# Side-chain chemistry of a minibinder against a ParB/Sulfiredoxin domain

A surface of small side chains, exposed backbone and mixed charges poses a chemical problem: a binder must pack closely while replacing the hydrogen bonds that polar groups otherwise make with water. Here a 73-residue helical minibinder faces such a site on a ParB/Sulfiredoxin domain-containing protein from Paracoccaceae. All structures are computer models, and the effects on binding are predicted from them, not measured.

Target sequence: MNTAKEVAVGKRDEAFEVARADEERTLRTWCRGKKNIPTALKAVWDLTPEKFYLALDGAYPGDHASAAFVIIEADIDEVNRRLTTAASRDKGPWHTQYKRKSCGIAYRWLQGTAVTPPLLREVQGQIHIEGGMHRFHLARHYGTARMPFLVQEAELAAVLALIPSAALGAVHTEN

Starting binder: MSEAFRRLYRALKKALRDYDSEGYRELKRVLREQFPDATDAQIFAIIELVFRNGDHNSRVIFELIQEAFAQAS

This is the structural model for those sequences.
């Protein structure tokens, strides 16, 4: 209920902004100084609901407090075939255009740090990645066959209609 | 040319530089401001045109958007 007020009053918390800037500087430094392209990489996904705001780059805590998210699991190649042009890639994640973002994600996964799954939505009969394009394509590049995605509950039916392999994920926490 | 077109140019460069969700959303927002009568399908088509032509320089892409706008008018 106070999410809109917190976002409206949620002047970007200065401590949060400083921490975010410090992390970005650390990743940038690591990516410049020890530029390694890993031969193997295992995607690790964070399904913690409090972190779903991280699905959107530049978002703040509470940005999605009024939205209901569900987790689905789906075949990554099936999602890839249905992507909008804006979410599609014809070059690998280590191409100069994507390298900086890919390196940051790879650093996290090499450290065993989980990242938020990509957020999907339906747009004009196709699947768009509303957040997490680089995470999606990096995971695909390293052989992820099936992965979790976030979907807003209100859009779930539309997304499921496009992805036959999709199944609800987090509701089935059997590991 | 205008400040609105400068905002579109900046949004284009960011979206095509980073190929990320933040750039996509900003481009969509700017297009909706500049083409307020365009339908969601028209805005989507313009965005798809931009990304289909993402290896062209920004001047060429800007001209493609203007051409699409003229057709939508």
């Amino acid at each position: 209920m106070n999410t809109a007020k917190e976002v409206a009053v949620g002047k970007r918390d200065e401590a949060f902004e400083v921490a975010r800037a410090d992390e970005e500087r650390t990743l940038r430094t690591w990516c410049r100084g020890k530029k390694n392209i890993p031969t193997a990489l295992k995607a690790v996904w964070d399904l913690t609901p409090e972190k779903f705001y991280l699905a959107l780059d530049g978002a703040y805590p509470g940005d999605h407090a009024s939205a209901a998210f569900v987790i689905i699991e789906a075949d990554i190649d099936e999602v890839n075939r249905r992507l909008t042009t804006a979410a599609s890639r014809d070059k690998g994640p280590w191409h100069t255009q994507y390298k900086r973002k890919s390196c940051g994600i790879a650093y996290r996964w090499l450290q065993g740090t989980a990242v938020t799954p990509p957020l999907l939505r339906e747009v004009q009969g196709q699947i768009h990645i509303e957040g997490g394009m680089h995470r999606f394509h990096l995971a695909r590049h390293y052989g992820t066959a099936r992965m979790p995605f976030l979907v807003q509950e209100a859009e779930l039916a539309a997304v499921l209609a496009l992805i036959p392999s999709a199944a609800l994920g987090a509701v089935h926490t059997e590991n | 040319m205008s400040e609105a077109f400068r905002r579109l140019y900046r949004a284009l460069k960011k979206a095509l530089r980073d190929y990320d969700s933040e750039g996509y959303r900003e481009l969509k927002r700017v297009l909706r401001e500049q083409f307020p009568d365009a339908t969601d399908a028209q805005i989507f088509a313009i965005i798809e045109l931009v990304f289909r032509n993402g290896d062209h320089n920004s001047r060429v892409i800007f001209e493609l958007i203007q051409e699409a706008f003229a057709q939508a008018s």

Each mutant is compared with the parent sequence, the best design so far, and its mutations are carried forward only where stated.

## Helix 3

Phe44Leu replaces a binder ring that rests against target Thr84, Val123 and Gln124. It is expected to hurt greatly. No reliable bound arrangement emerges, perhaps because leucine is too small to span this patch.

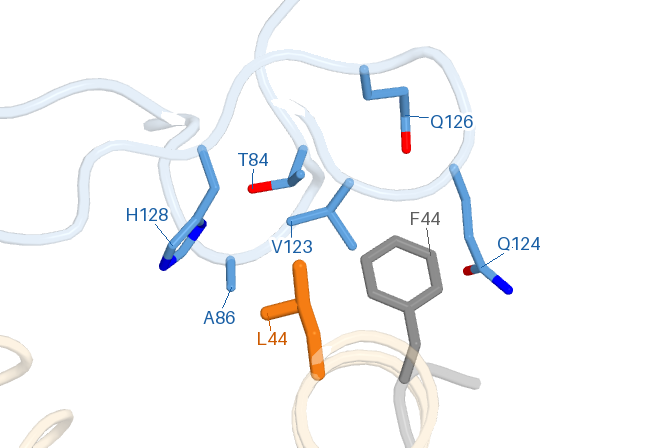
Phe44Leu near target Thr84, Val123 and Gln124, with the old side chain gray, the new one orange and target residues blue. Here and below, any dashes link polar atoms that lie close in one sampled model; some don't hold up in repeat predictions, and the text doesn't count them.

Ala41Val enlarges a residue that only grazes target Gln124. The predicted effect is neutral, and alanine stays. Valine makes the same marginal contact, suggesting a peripheral position.

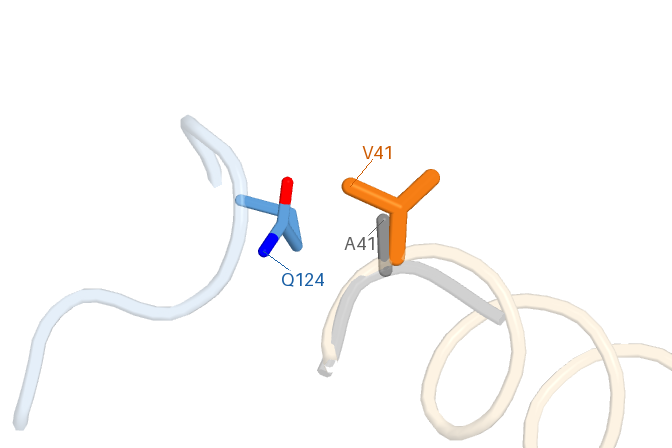
Ala41Val beside target Gln124.

Glu48Pro removes a glutamate that lies against target Thr84 and Thr85 and hydrogen-bonds to the Thr85 side chain and the Thr85 and Ala86 backbone. The mutation is expected to hurt severely, and the complex cannot be modelled with confidence. Proline lacks the carboxylate and may also distort the helix.

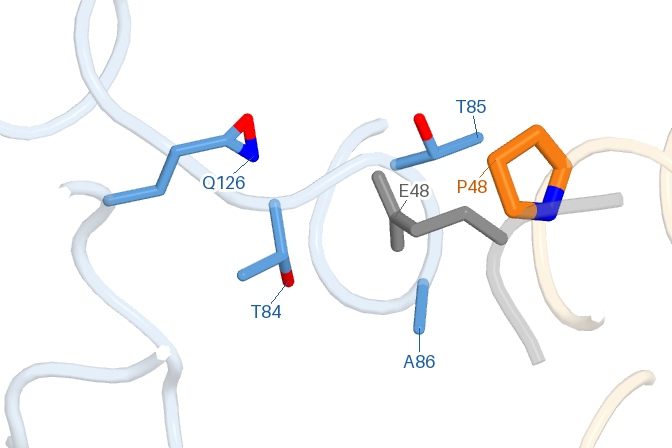
Glu48Pro laid onto the parent's pose, with target Thr84, Thr85 and Ala86.

## The loop after helix 1 and the helices facing target Ala86

Tyr19Met alters a loop residue that contacts target Arg89, Gln97 and Tyr98, and whose backbone hydrogen-bonds to target Arg89 and His134. It is expected to help and enters the parent sequence. Methionine keeps the backbone bond to target Arg89 and the packing with Arg89 and Tyr98. Contacts alone do not explain the gain, though a flexible chain may fit more easily.

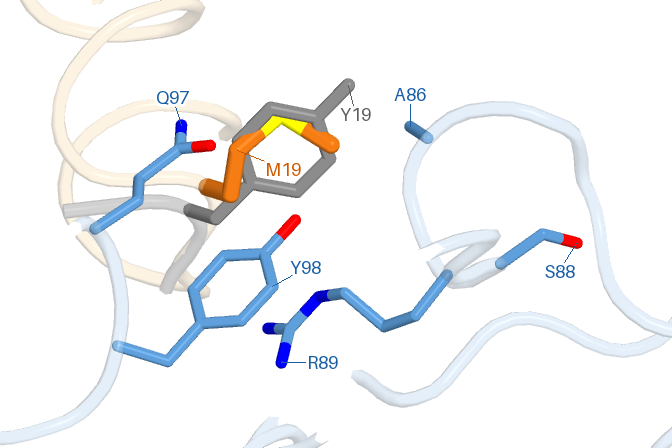
Tyr19Met among target Arg89, Gln97 and Tyr98.

Glu48Ala truncates the glutamate bonded to target Thr85 and Ala86. This is expected to hurt greatly. Alanine still touches target Thr85 but makes none of the hydrogen bonds, a loss that a new salt bridge from binder Asp18 to target Arg100 apparently cannot offset.

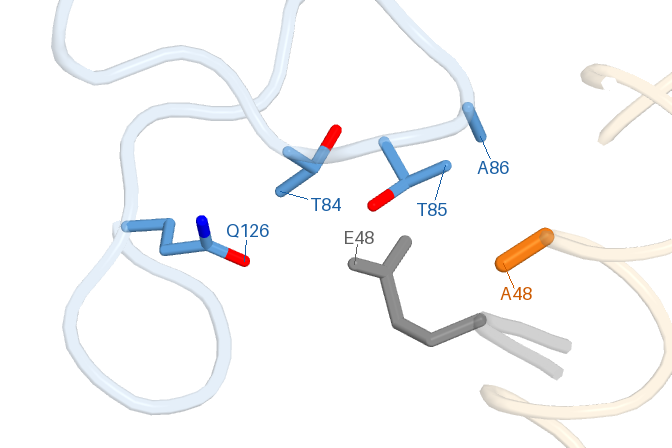
Glu48Ala with target Thr84, Thr85 and Ala86.

In helix 2, Tyr24Arg exchanges a ring seated against target Ala86 and His128. The substitution is expected to hurt badly. Arginine retains target His128 and hydrogen-bonds to the backbone of Ile129 and Glu130, but leaves Ala86. Polar bonds seem a poor substitute for the ring's fit.

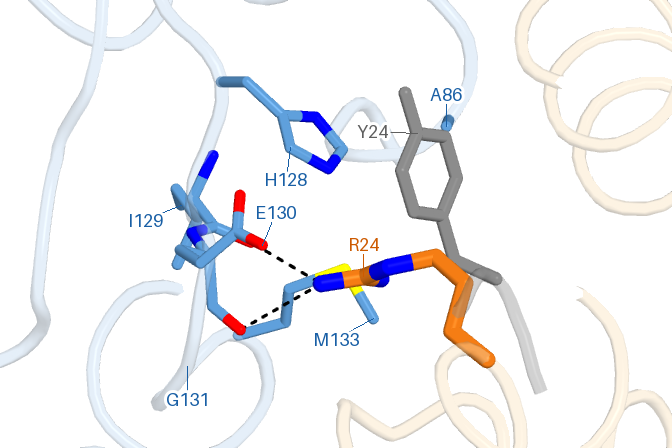
Tyr24Arg with target Ala86, His128, Ile129 and Glu130.

## The loop after helix 3

Gly54Lys adds a positive charge at a position with no persistent target contact. It is expected to help and is carried forward. Lysine forms a salt bridge with target Asp90, which probably outweighs its proximity to target Lys91 and the approach of binder Asp55 to that same aspartate.

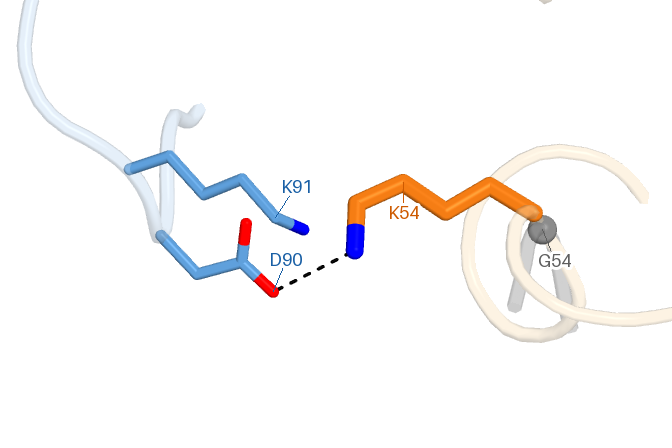
Gly54Lys beside target Asp90 and Lys91.

Leu16Ala/Phe51Tyr/Lys54Glu changes a residue whose backbone bonds to target Gln97, a ring against target Thr85 and Ala86, and the lysine paired with target Asp90. The combination is expected to hurt. Binder positions 16 and 51 keep their contacts, while the new glutamate pairs with target Lys91 but sits near Asp90. Charge reversal is a plausible cause, though it is not isolated.

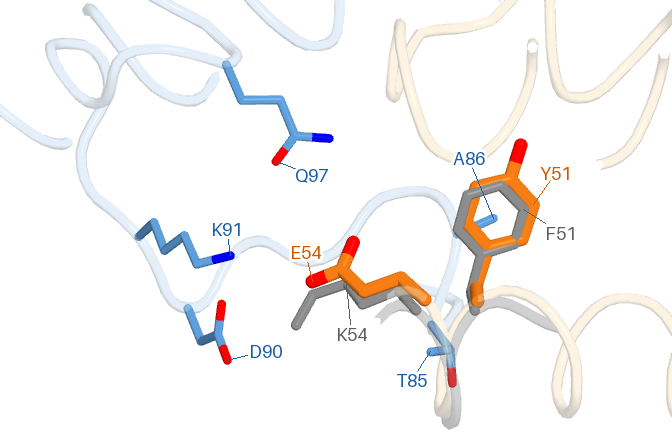
Phe51Tyr and Lys54Glu with target Thr85, Ala86, Asp90 and Lys91.

## The face formed by helices 2 and 3

Tyr24Met substitutes a flexible chain for the ring touching target Ala86 and His128. It is expected to hurt greatly. Methionine reaches target Ala86 and Met133 but gives up His128, and the hydrogen bonds of binder Ser21 rearrange. Arginine and methionine each keep only part of tyrosine's footprint, suggesting that the whole span matters.

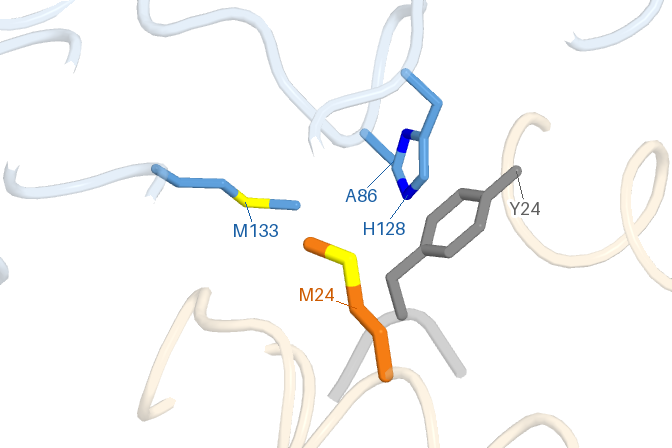
Tyr24Met with target Ala86, His128 and Met133.

Phe51Met replaces the ring covering target Thr85 and Ala86. The exchange is expected to hurt severely. Methionine touches the same residues, so the contacts offer little explanation; a flat, rigid ring may cover them better.

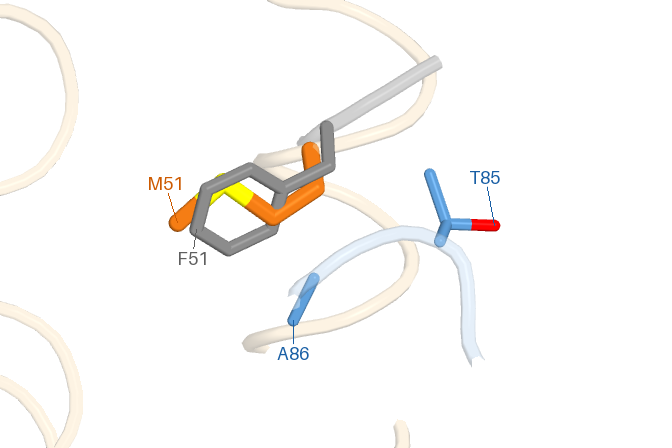
Phe51Met against target Thr85 and Ala86.

Met19Gln/Tyr24Thr/Phe44Leu/Ile47Leu alters the loop residue at target Arg89 and Tyr98, the ring at target Ala86 and His128, the ring at target Thr84, Val123 and Gln124, and an isoleucine grazing target Ala86. Together they are expected to hurt greatly. Glutamine gains hydrogen bonds to target Ala86, Ser88 and Tyr98, but threonine scarcely reaches the surface, binder Leu44 keeps only target Val123, and binder Leu47 makes no lasting contact. Loss of the rings is a likely contributor, given the single mutants.

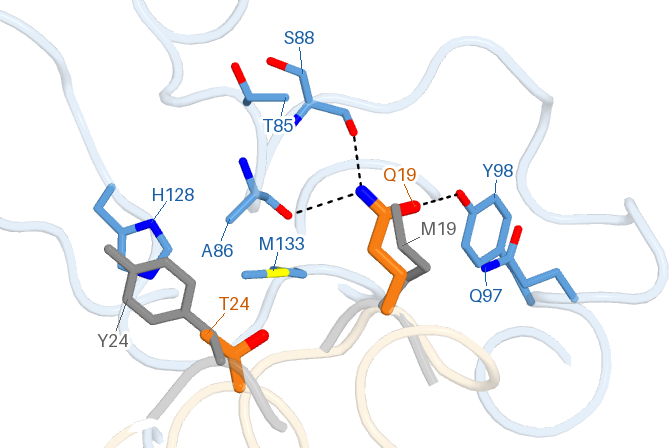
Met19Gln and Tyr24Thr with target Ala86, Ser88, Tyr98 and His128.

Phe51Leu puts a branched chain in place of the ring on target Thr85 and Ala86. It is expected to hurt badly, and no dependable binding mode is found. As with methionine, hydrophobicity alone appears insufficient.

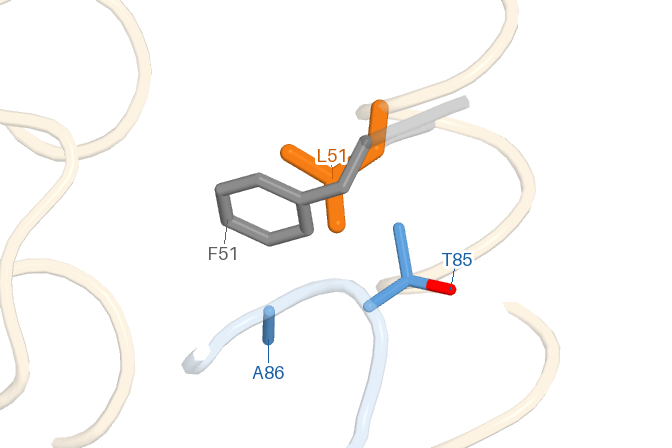
Phe51Leu near target Thr85 and Ala86.

## Helix 1 and its adjoining loop

Arg17His/Asp20Tyr/Asp40Asn changes, respectively, a residue bonded through its backbone to target Gln97, the salt-bridge partner of target Lys101, and a residue skimming target Gln124. The set is expected to hurt severely. Histidine loses the backbone bond, tyrosine trades the salt bridge for packing against target Lys101 and His134, and asparagine remains marginal. Binder Ser21 also loses bonds to the target backbone, so several causes are possible.

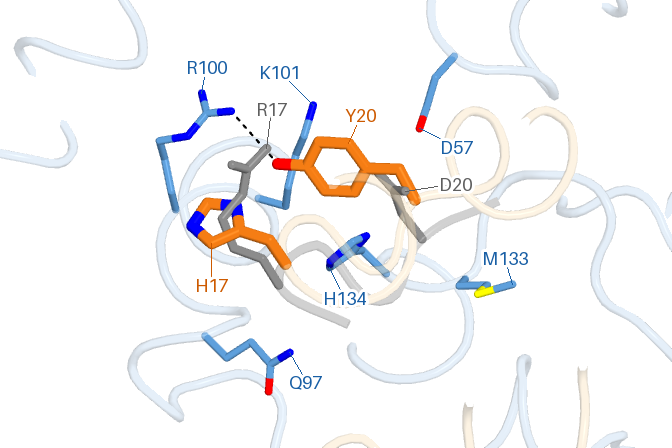
Asp20Tyr and Arg17His with target Gln97, Lys101 and His134.

Lys13Glu reverses a charge that has no sustained contact with the target. Essentially no change is expected, and lysine stays. Glutamate likewise remains clear of the target, which probably explains the indifference.

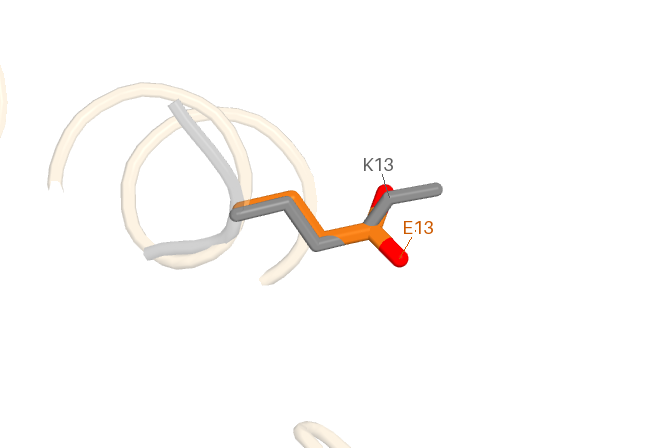
Lys13Glu, with no target residue near enough to draw.

Phe5Glu/Asp18Glu/Met19Gly/Phe51Tyr alters a residue off the interface, one brushing target His134, the methionine at target Arg89 and Tyr98, and the ring on target Thr85 and Ala86. This mutant is expected to help and becomes the parent sequence. Glycine preserves the backbone bond to target Arg89, and tyrosine preserves the ring packing. Binder Glu18 touches only lightly and Glu5 stays clear, while binder Ser21 and Arg25 gain packing with target Met133 and Glu130, respectively. No single mutation can be credited, but position 19 apparently can do without a side chain.

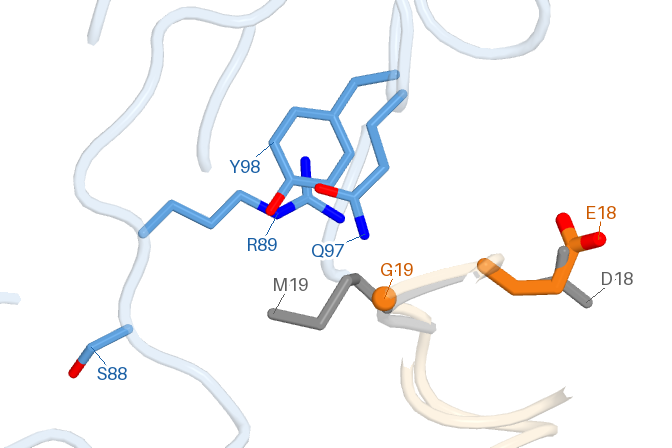
Met19Gly and Asp18Glu with target Arg89, Gln97 and Tyr98.

## Charged positions across the helices

Arg17Tyr/Glu18Leu/Glu48Gln replaces the arginine bonded to target Gln97, its lightly touching neighbour, and the glutamate at target Thr84, Thr85 and Ala86. These mutations are expected to hurt. Tyrosine keeps the backbone bond and leucine stays peripheral. Glutamine bonds to target Thr85 and Gln126 but loses the Ala86 bond and the threonine packing, which may contribute to the decline.

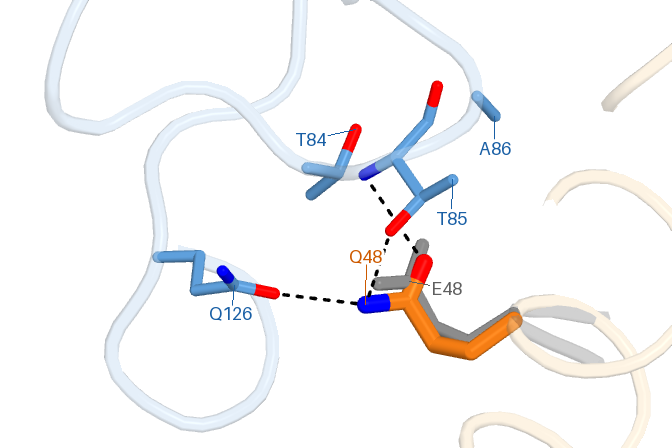
Glu48Gln with target Thr84, Thr85, Ala86 and Gln126.

In Asp20Phe/Arg25Leu/Arg52His/Asp55Glu, the most engaged original residue is binder Arg25, which contacts target Leu56 and Glu130 and bonds to the latter's backbone. Binder Asp20 grazes target Lys101, Met133 and His134, binder Arg52 brushes target Thr85, and binder Asp55 lies near target Asp90. The combination is expected to hurt greatly. No trustworthy complex results, so loss of the binder's Arg25 contacts is only a possible explanation.

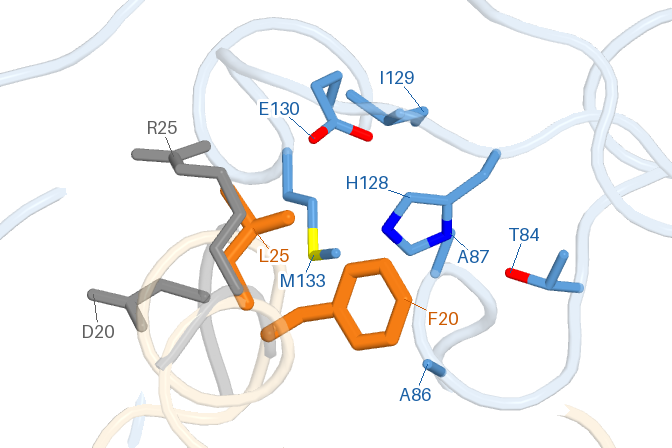
Arg25Leu and Asp20Phe laid onto the parent's pose, with target His128, Ile129, Glu130 and Met133.

Lys28Arg/Ala45Gln/Phe69Gly changes a lysine near target Arg121 and two residues without stable target contacts. It is expected to help, and all three mutations are kept. Arginine remains near target Arg121 but adds a salt bridge to target Glu130, while binder Ser21 gains bonds to the backbone of target Gly132 and Met133. The other two positions stay off the interface. The salt bridge may account for the gain, although no mutant isolates it.

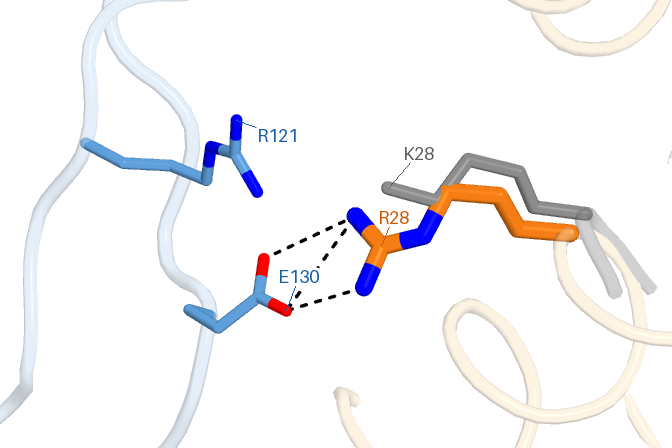
Lys28Arg with target Arg121 and Glu130.

## The whole interface

The best design carries Phe5Glu/Asp18Glu/Tyr19Gly/Lys28Arg/Ala45Gln/Phe51Tyr/Gly54Lys/Phe69Gly. Its interface is modelled with confidence, and it is predicted to bind far better than the starting design.

Final binder: MSEAERRLYRALKKALREGDSEGYRELRRVLREQFPDATDAQIFQIIELVYRNKDHNSRVIFELIQEAGAQAS

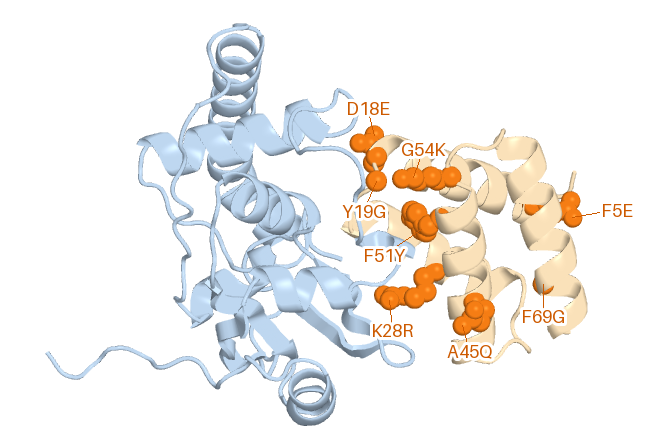
The final complex, with the target pale blue, the binder pale orange and side chains that differ from the start as orange spheres.

The predictions favor a binder with aromatic rings at three positions: Tyr24 across target Ala86 and His128, Phe44 against target Thr84, Val123 and Gln124, and phenylalanine or tyrosine at 51 over target Thr85 and Ala86. Among these rings, they favor glutamate at 48, hydrogen-bonded to target Thr85.

Around this core, the preferred models pair binder Lys54 with target Asp90 and, on less direct evidence, place binder Arg25 and Arg28 at target Glu130. Binder Ser21 bonds to the target backbone, and position 19 holds target Arg89 through its own backbone, with no need for a ring. The predictions argue against non-aromatic replacements at 24, 44 and 51, and against removing the carboxylate at 48. More tentatively, since these changes occur only in combinations, they also disfavor an acid at 54 or an aromatic residue at 20.